# Mutational analysis of an antibody Fv against ribosome-binding factor A

The starting design was an antibody Fv modelled against a largely helical surface of ribosome-binding factor A from Bryobacteraceae. All structures and binding effects described here are computed estimates that await experimental confirmation.

Target sequence: MDPLRTRRVAEKMREELSELIRYESDDPRIHQVEVTEVVVSPDMRQADVLVVLPQKAEERVLALAGLESAKGYLRHQLMQRLELFRMPELRFKSNVGSAQSAPIERLLRRVRRGRPKADPGPLPE

Starting design: VH: QVQLVQSGAEVKKPGSSVKVSCKASGGTLYKYYTSWVRQAPGQGLEWMGGIVPEYDFTNYAQKFQGRVTITADESTSTAYMELSSLRSEDTAVYYCARSNIFPAYYNGMDVWGQGTMVTVSS VL: QSVLTQPPSVSGAPGQRVTISCTGGNSNTGKRRYVHWYQQLPGAAPKLLIYGNNKRASGVPDRFSGSQSGTSASLAITGLQADDEADYYCQSNKLNSLKAFFGGGTQLTVL

Backbone model:
Amino acid sequence: MDPLRTRRVAEKMREELSELIRYESDDPRIHQVEVTEVVVSPDMRQADVLVVLPQKAEERVLALAGLESAKGYLRHQLMQRLELFRMPELRFKSNVGSAQSAPIERLLRRVRRGRPKADPGPLPE
Amino acid sequence: QVQLVQSGAEVKKPGSSVKVSCKASGGTLYKYYTSWVRQAPGQGLEWMGGIVPEYDFTNYAQKFQGRVTITADESTSTAYMELSSLRSEDTAVYYCARSNIFPAYYNGMDVWGQGTMVTVSS
Amino acid sequence: QSVLTQPPSVSGAPGQRVTISCTGGNSNTGKRRYVHWYQQLPGAAPKLLIYGNNKRASGVPDRFSGSQSGTSASLAITGLQADDEADYYCQSNKLNSLKAFFGGGTQLTVL
């Protein structure tokens, strides 16, 4: 695949996901989630969506559950808005930061076990 | 069809601890919210806390903070609730119950264990 | 502080309709709130009847229904049967939380 085109699609996905999550989702659990980056695999089968999650542990669990519940809706909306014939599978990952993200990394690693592959997260708590 | 099977009845002395188990049969606890709910004789239901093993997340009611510990063993599909510093007021039936947190509605506790009677007496 | 208030008891004759209320005080006007309902037969574990305000759990007859309006939720039971004699609990979570809390329960007597 053309790397420049892949990056352009990824940036457009980031923009559309930010709008969908902030303004168009009915799920209050995800309204505070910020999409920082989207990384699309060269074969267009997977899109890693890097997000900033709420600080409180309970709110992070609810946000992750809400993102997983909304995944199909978001994927469908993106396919329509970007006019793609094949829409990559969405994978939500924490935007890795300081060592104080250890609780988030542990939650994200556990979320991966029954799901498609995700990138390495922050340090465990 | 998942079933939650709990450990047997226990008689305890004040000041001791009790650990009740809750095993999922025909299913898993891993991705689910497993709550512990107790009911004193003739009284209503009281939520004590819960666990989501997949997220390594536990939650406790304020009343039990510091006395209750909820854990899970993924290899055996078993959740545990340990209540310490037992008093006579802790005499109750203790239930485990599973709910699915992924739907936006927060599905209710749709699978319950049979209950474990814990009697605290001198 | 979240409190769910239910009447302590209700009664009805066979074939009649009863309604059990579940009121959350002054909480959550205009906010999404999900209420669940449980039946507890004598000597048994609770059983989910209604989830997400108005959705019936699997195997629950359609004579059981749930509704929510403003600060209040209701469980309605039509065509009362002797086997409906039980305790009924509503349950919700704190806003944006997995912390659950139950109403005090309602004892239904079928006369």

Binder residues are marked HC (heavy chain) or LC (light chain) and numbered sequentially along each chain. Unmarked residues belong to the target.

In the starting model, Glu58 received hydrogen bonds from HC Asn59, LC Ser97 and the backbone of LC Leu98. HC Phe57 lay across Ala57, Glu58 and Val61, while HC Tyr55 met Val61 and LC Leu98 met Leu62. In CDR-H3, HC Ile101 and HC Phe102 rested on Ala65 and made backbone hydrogen bonds to Arg29, the latter also to Ser69. HC Tyr106 sat against Arg29 and Leu62. Each step mutated the parent, meaning the best design up to that point.

## CDR-H2 and the interface rim

In step 1, HC N59G was predicted to disfavor complex formation relative to the starting design. Glycine removed an amide that had hydrogen-bonded to Glu58, and the variant could not be placed reliably on the target. The lost bond, perhaps with added backbone flexibility, was a likely cause.

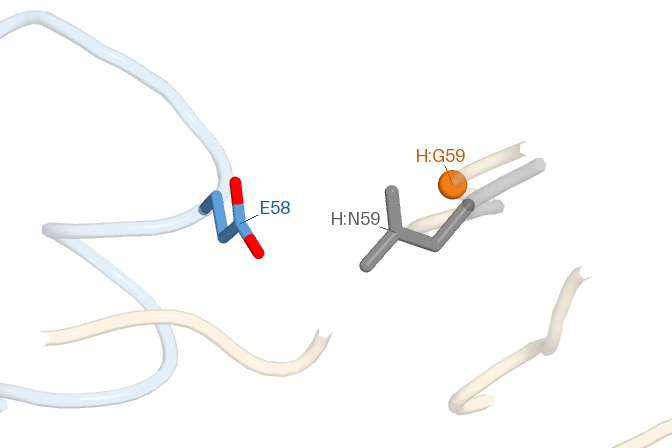
HC N59G beside target Glu58, with the old side chain in gray, the new residue in orange and the target in blue. In every panel, a dashed line is a polar contact in that particular model; the text counts only contacts that most of the models share.

Step 2 tested HC E54Y, and the computed verdict was an improved binder, which became the parent. The glutamate had made no stable contact, whereas the tyrosine grazed Val111 and Arg112 in a shifted pose. Such light contact did not fully explain the gain, and the repositioning may have contributed.

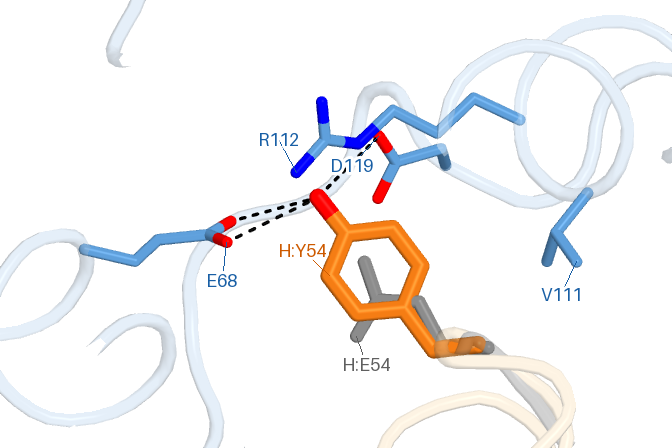
HC E54Y with target Glu68, Val111, Arg112 and Asp119, the old binder overlaid on the new pose.

Introducing LC R32N in step 3 left predicted affinity about unchanged. The pose shifted and the asparagine settled against Pro28, where the arginine had lacked a steady partner. The added contact brought no clear benefit, so the parent was kept.

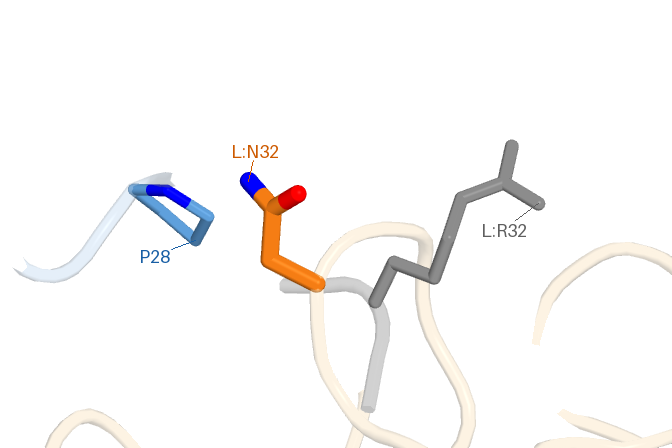
LC R32N beside target Pro28, the old binder overlaid on the new pose.

In step 4, HC Y30K strongly disfavored complex formation in the model. In the parent, this CDR-H1 tyrosine lay against Arg115 and Asp119, but with lysine no dependable pose emerged. Losing the flat ring and placing a positive charge near Arg115 could both have been costly.

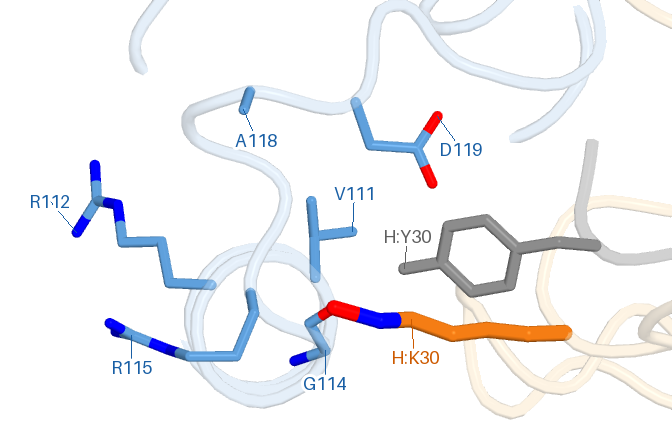
HC Y30K among target residues including Arg112, Arg115 and Asp119.

## The helical face and its flanks

Step 5 paired HC F57L with LC L98F and gave a severely impaired binder by prediction. HC Phe57 had covered Ala57, Glu58 and Val61, while LC Leu98 had touched Leu62 and bonded to Glu58 through its backbone. The variant had no well-defined pose although both sites stayed hydrophobic, suggesting that shape mattered at one or both.

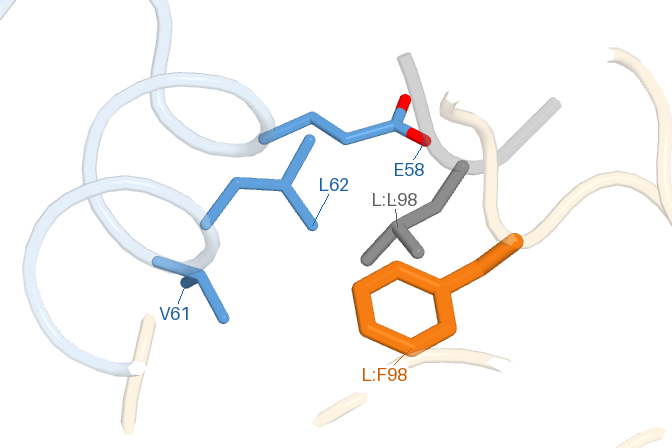
LC L98F with target Glu58, Val61 and Leu62.

Introducing HC F102P in step 6 sharply decreased predicted affinity. The phenylalanine had contacted Ala65, Glu68 and Leu123 and made a backbone hydrogen bond to Arg29. Proline removes the aromatic ring and constrains the backbone, either of which could explain why the variant was not reliably placed.

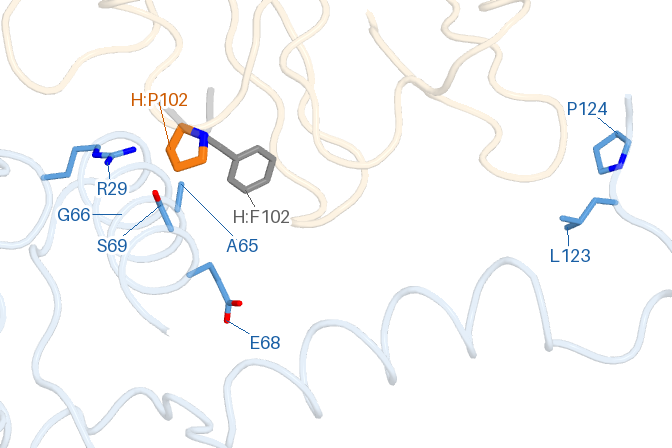
HC F102P among target residues including Arg29, Ala65, Glu68, Ser69 and Leu123.

In step 7, HC D56E, HC G108A and LC R32N together were predicted to favor complex formation, and all three were carried forward. HC Asp56 had only brushed Leu107, Arg110 and Val111, whereas the longer glutamate lay against Arg112 and formed a salt bridge with it. The other two sites had no stable contact before or after, although HC Pro103 gained a backbone hydrogen bond to Arg29. The salt bridge was a plausible contributor, but its effect was not isolated.

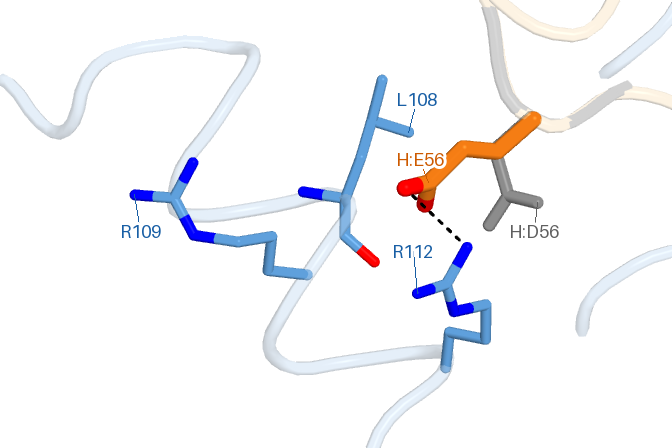
HC D56E with target Leu108, Arg109 and Arg112, the old binder overlaid on the new pose.

## Around Glu58 and Val61

For HC F57L with LC S97P in step 8, the computed verdict was a much poorer binder than the new parent. The mutations removed both the ring over Ala57, Glu58 and Val61 and the serine that bonded to Glu58, leaving no trustworthy pose. Proline cannot donate a hydrogen bond, but HC F57L had also appeared in step 5, so either change could have been responsible.

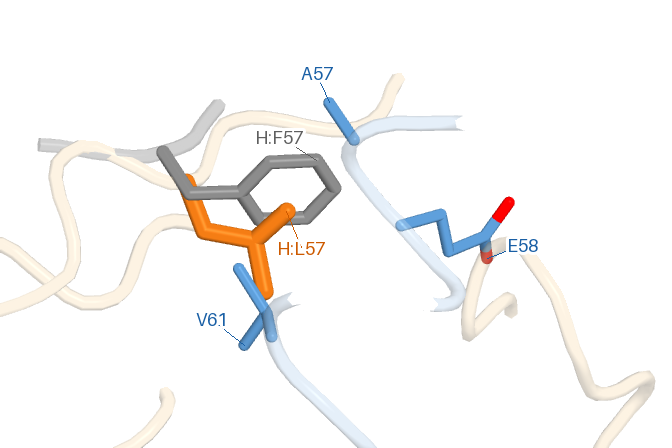
HC F57L with target Ala57, Glu58 and Val61, the variant overlaid on the earlier pose.

Introducing HC F57W, HC A104D and LC S97I in step 9 greatly decreased predicted affinity, and the binding geometry became uncertain. Tryptophan may have been too bulky for the site of HC Phe57, and isoleucine lacked a hydroxyl to offer Glu58. HC Ala104 had lightly touched Asp27 and Arg29, so an aspartate there might also have been repelled by Asp27.

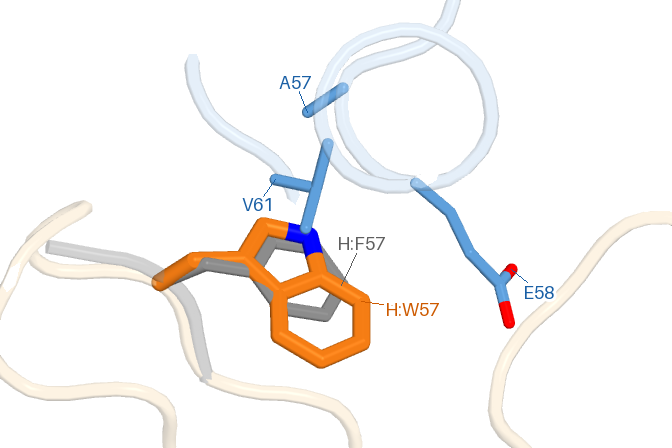
HC F57W with target Ala57, Glu58 and Val61, the variant overlaid on the earlier pose.

In step 10, HC Y55L, HC P103N and LC N96T strongly disfavored the modelled complex. In a shifted pose, HC Leu55 kept the tyrosine's contact with Val61 but not with Leu64. HC Asn103 only skimmed Arg29 and Ser69, and the backbone bonds from HC positions 102 and 103 to Arg29 disappeared. LC Thr96 rested on Glu59 in place of the asparagine's glancing contacts, apparently too little to offset these losses.

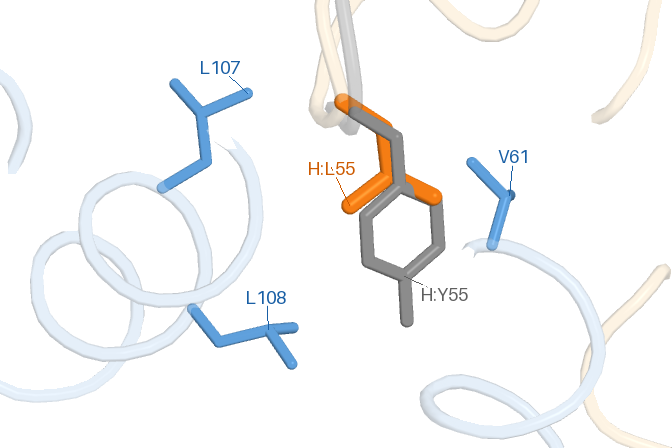
HC Y55L with target Val61, Leu107 and Leu108, the old binder overlaid on the new pose.

Step 11 combined HC E56L and HC F57R, yielding a greatly impaired binder by prediction. Leucine could not preserve the salt bridge to Arg112, and arginine put a flexible, charged group where a ring had covered Ala57, Glu58 and Val61. No reliable pose was found, and the two effects could not be separated.

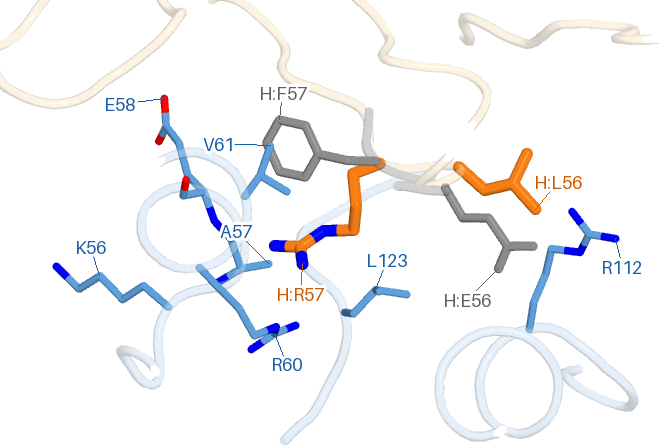
HC F57R and HC E56L with target residues including Ala57, Glu58, Val61 and Arg112, the variant overlaid on the earlier pose.

## CDR-H3 and its neighbors

Introducing HC E56A and HC F102Y in step 12 steeply decreased computed affinity. The alanine lost the Arg112 salt bridge and found no steady partner. The Fv adopted a different pose, with HC Tyr102 against Leu62, Val111 and Pro122 instead of Ala65 and Glu68, and without its backbone bonds to Arg29 and Ser69. Either the missing charge or the added hydroxyl might have prompted the rearrangement.

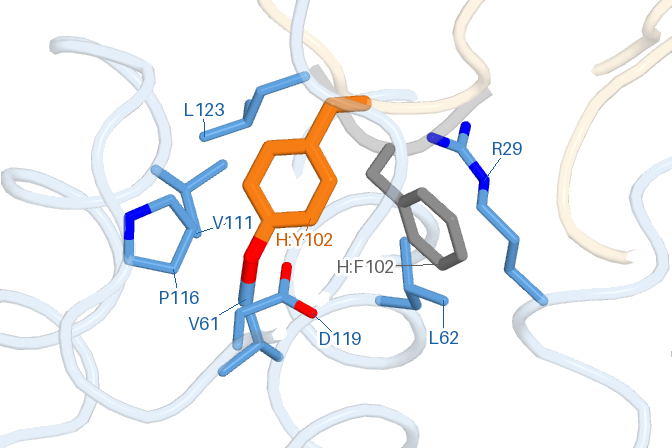
HC F102Y with target residues including Arg29, Leu62 and Val111, the old binder overlaid on the new pose.

In step 13, HC F102L, HC P103W and HC Y106I were predicted to disfavor complex formation. HC Leu102 preserved the phenylalanine's contacts, and HC Trp103 kept the backbone bond to Arg29 while reaching Leu123. However, HC Ile106 retained only Leu62 and lost Arg29. As the pose shifted, HC Ile101 also left Ala65 and LC Lys99 lost a backbone bond to Glu58, losses that probably outweighed the new contact.

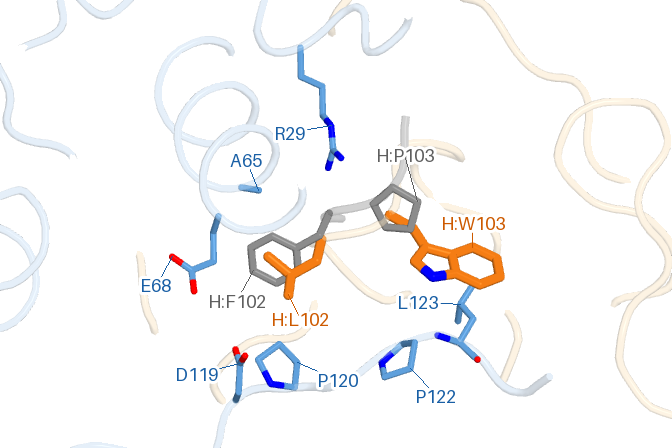
HC F102L and HC P103W with target residues including Arg29, Ala65, Glu68 and Leu123, the old binder overlaid on the new pose.

Step 14 tested HC Y55M with HC Y106D, and the prediction was a far weaker binder. Methionine maintained contact with Val61 and Leu64 in a shifted pose, but the aspartate engaged neither Arg29 nor Leu62. This suggested, without proving, that a short acid could not replace the broad surface of HC Tyr106, even near an arginine.

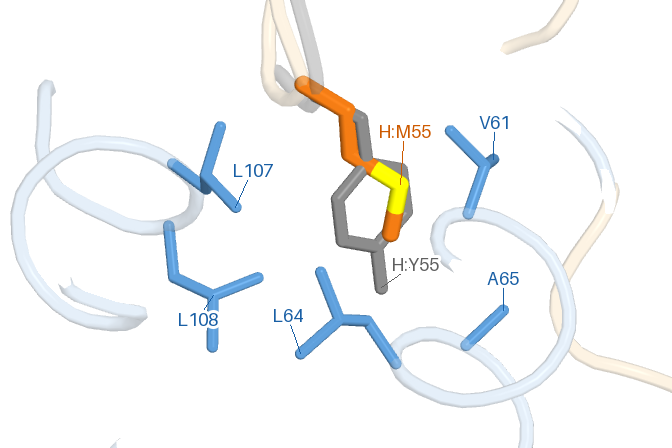
HC Y55M with target residues including Val61, Leu64 and Ala65, the old binder overlaid on the new pose.

Introducing HC F102L, HC Y106L and LC L95G in step 15 greatly reduced predicted affinity and left the pose unresolved. HC Leu102 had preserved its contacts in step 13, which made loss of the tyrosine over Arg29 and Leu62 a likelier cause. LC Leu95 had no stable target contact, although glycine there may have loosened CDR-L3.

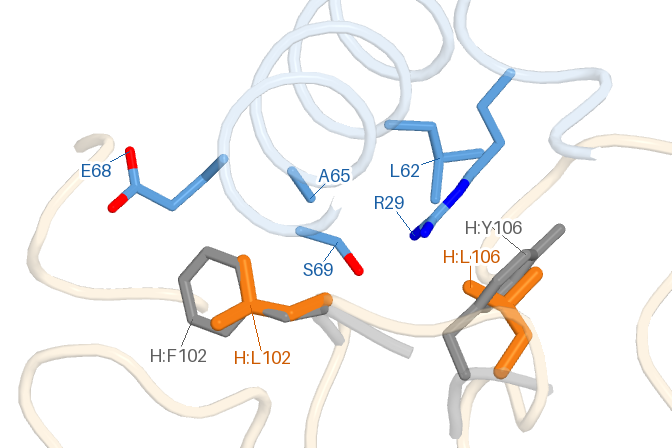
HC F102L and HC Y106L with target Arg29, Leu62, Ala65, Glu68 and Ser69, the variant overlaid on the earlier pose.

In step 16, HC P103S and LC N32G favored complex formation in the model, and both were retained. Serine kept the backbone bond to Arg29, and glycine just reached Pro28, where the asparagine had made no steady contact. The pose shifted so that LC Lys31 met Asp26 and LC Asn96 hydrogen-bonded to the Pro28 backbone, while HC Ile101 left Ala65. Greater freedom in either loop may have let the light chain settle closer.

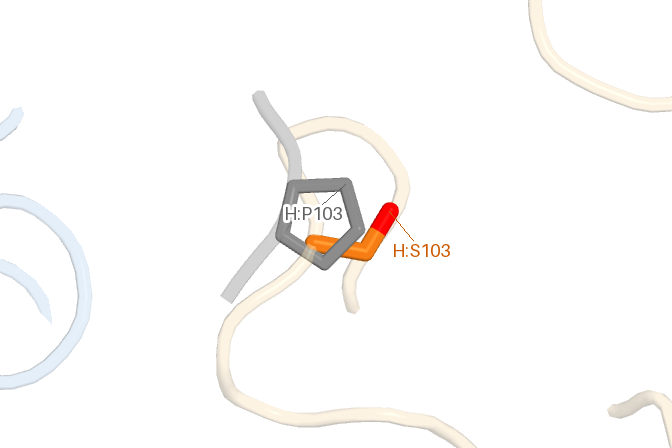
HC P103S with the old binder overlaid on the new pose and no target residue near enough to be drawn.

## The assembled interface

The step 16 variant was the best overall, with a confidently modelled interface and far better predicted binding than the start. It carried HC E54Y, HC D56E, HC P103S, HC G108A and LC R32G, the last by way of asparagine.

Final design: VH: QVQLVQSGAEVKKPGSSVKVSCKASGGTLYKYYTSWVRQAPGQGLEWMGGIVPYYEFTNYAQKFQGRVTITADESTSTAYMELSSLRSEDTAVYYCARSNIFSAYYNAMDVWGQGTMVTVSS VL: QSVLTQPPSVSGAPGQRVTISCTGGNSNTGKGRYVHWYQQLPGAAPKLLIYGNNKRASGVPDRFSGSQSGTSASLAITGLQADDEADYYCQSNKLNSLKAFFGGGTQLTVL

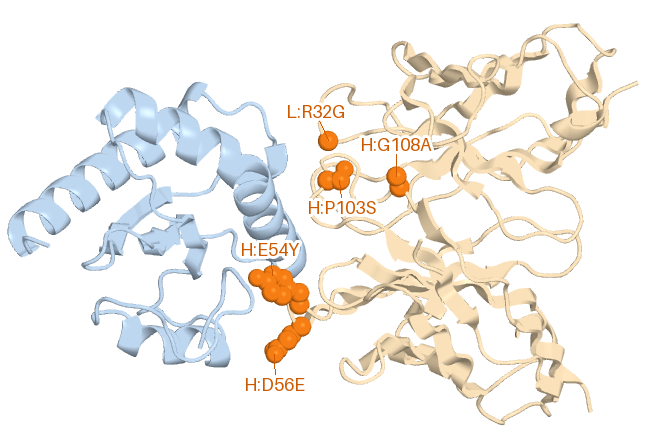
The whole final complex, with the target in pale blue, the binder in pale orange and side chains that differ from the start as orange spheres.

The predictions favored a binder that surrounded Glu58 with hydrogen-bond donors: HC Asn59, LC Ser97 and the backbones of LC Leu98 and LC Lys99. They also favored aromatic cover of the helix from Ala57 to Glu68 by HC Tyr55, HC Phe57, HC Phe102 and HC Tyr106, with aliphatic LC Leu98 on Leu62. CDR-H3 held Arg29 through the backbones of HC Phe102 and HC Ser103, the former also bonding to Ser69. LC Lys31, LC Leu95 and LC Asn96 engaged the patch formed by Asp26 and Pro28.

Predicted gains came with tyrosine at HC 54, glutamate at HC 56 and small residues at HC 103 and LC 32, although of these only HC 103 was among the final model's main contacts. The changes to avoid were removing donors to Glu58, placing proline at HC 102, placing lysine at HC 30 and replacing the central aromatic residues. Most evidence on those aromatics came from combined mutations, so it supported preserving them as a group more firmly than any one alone.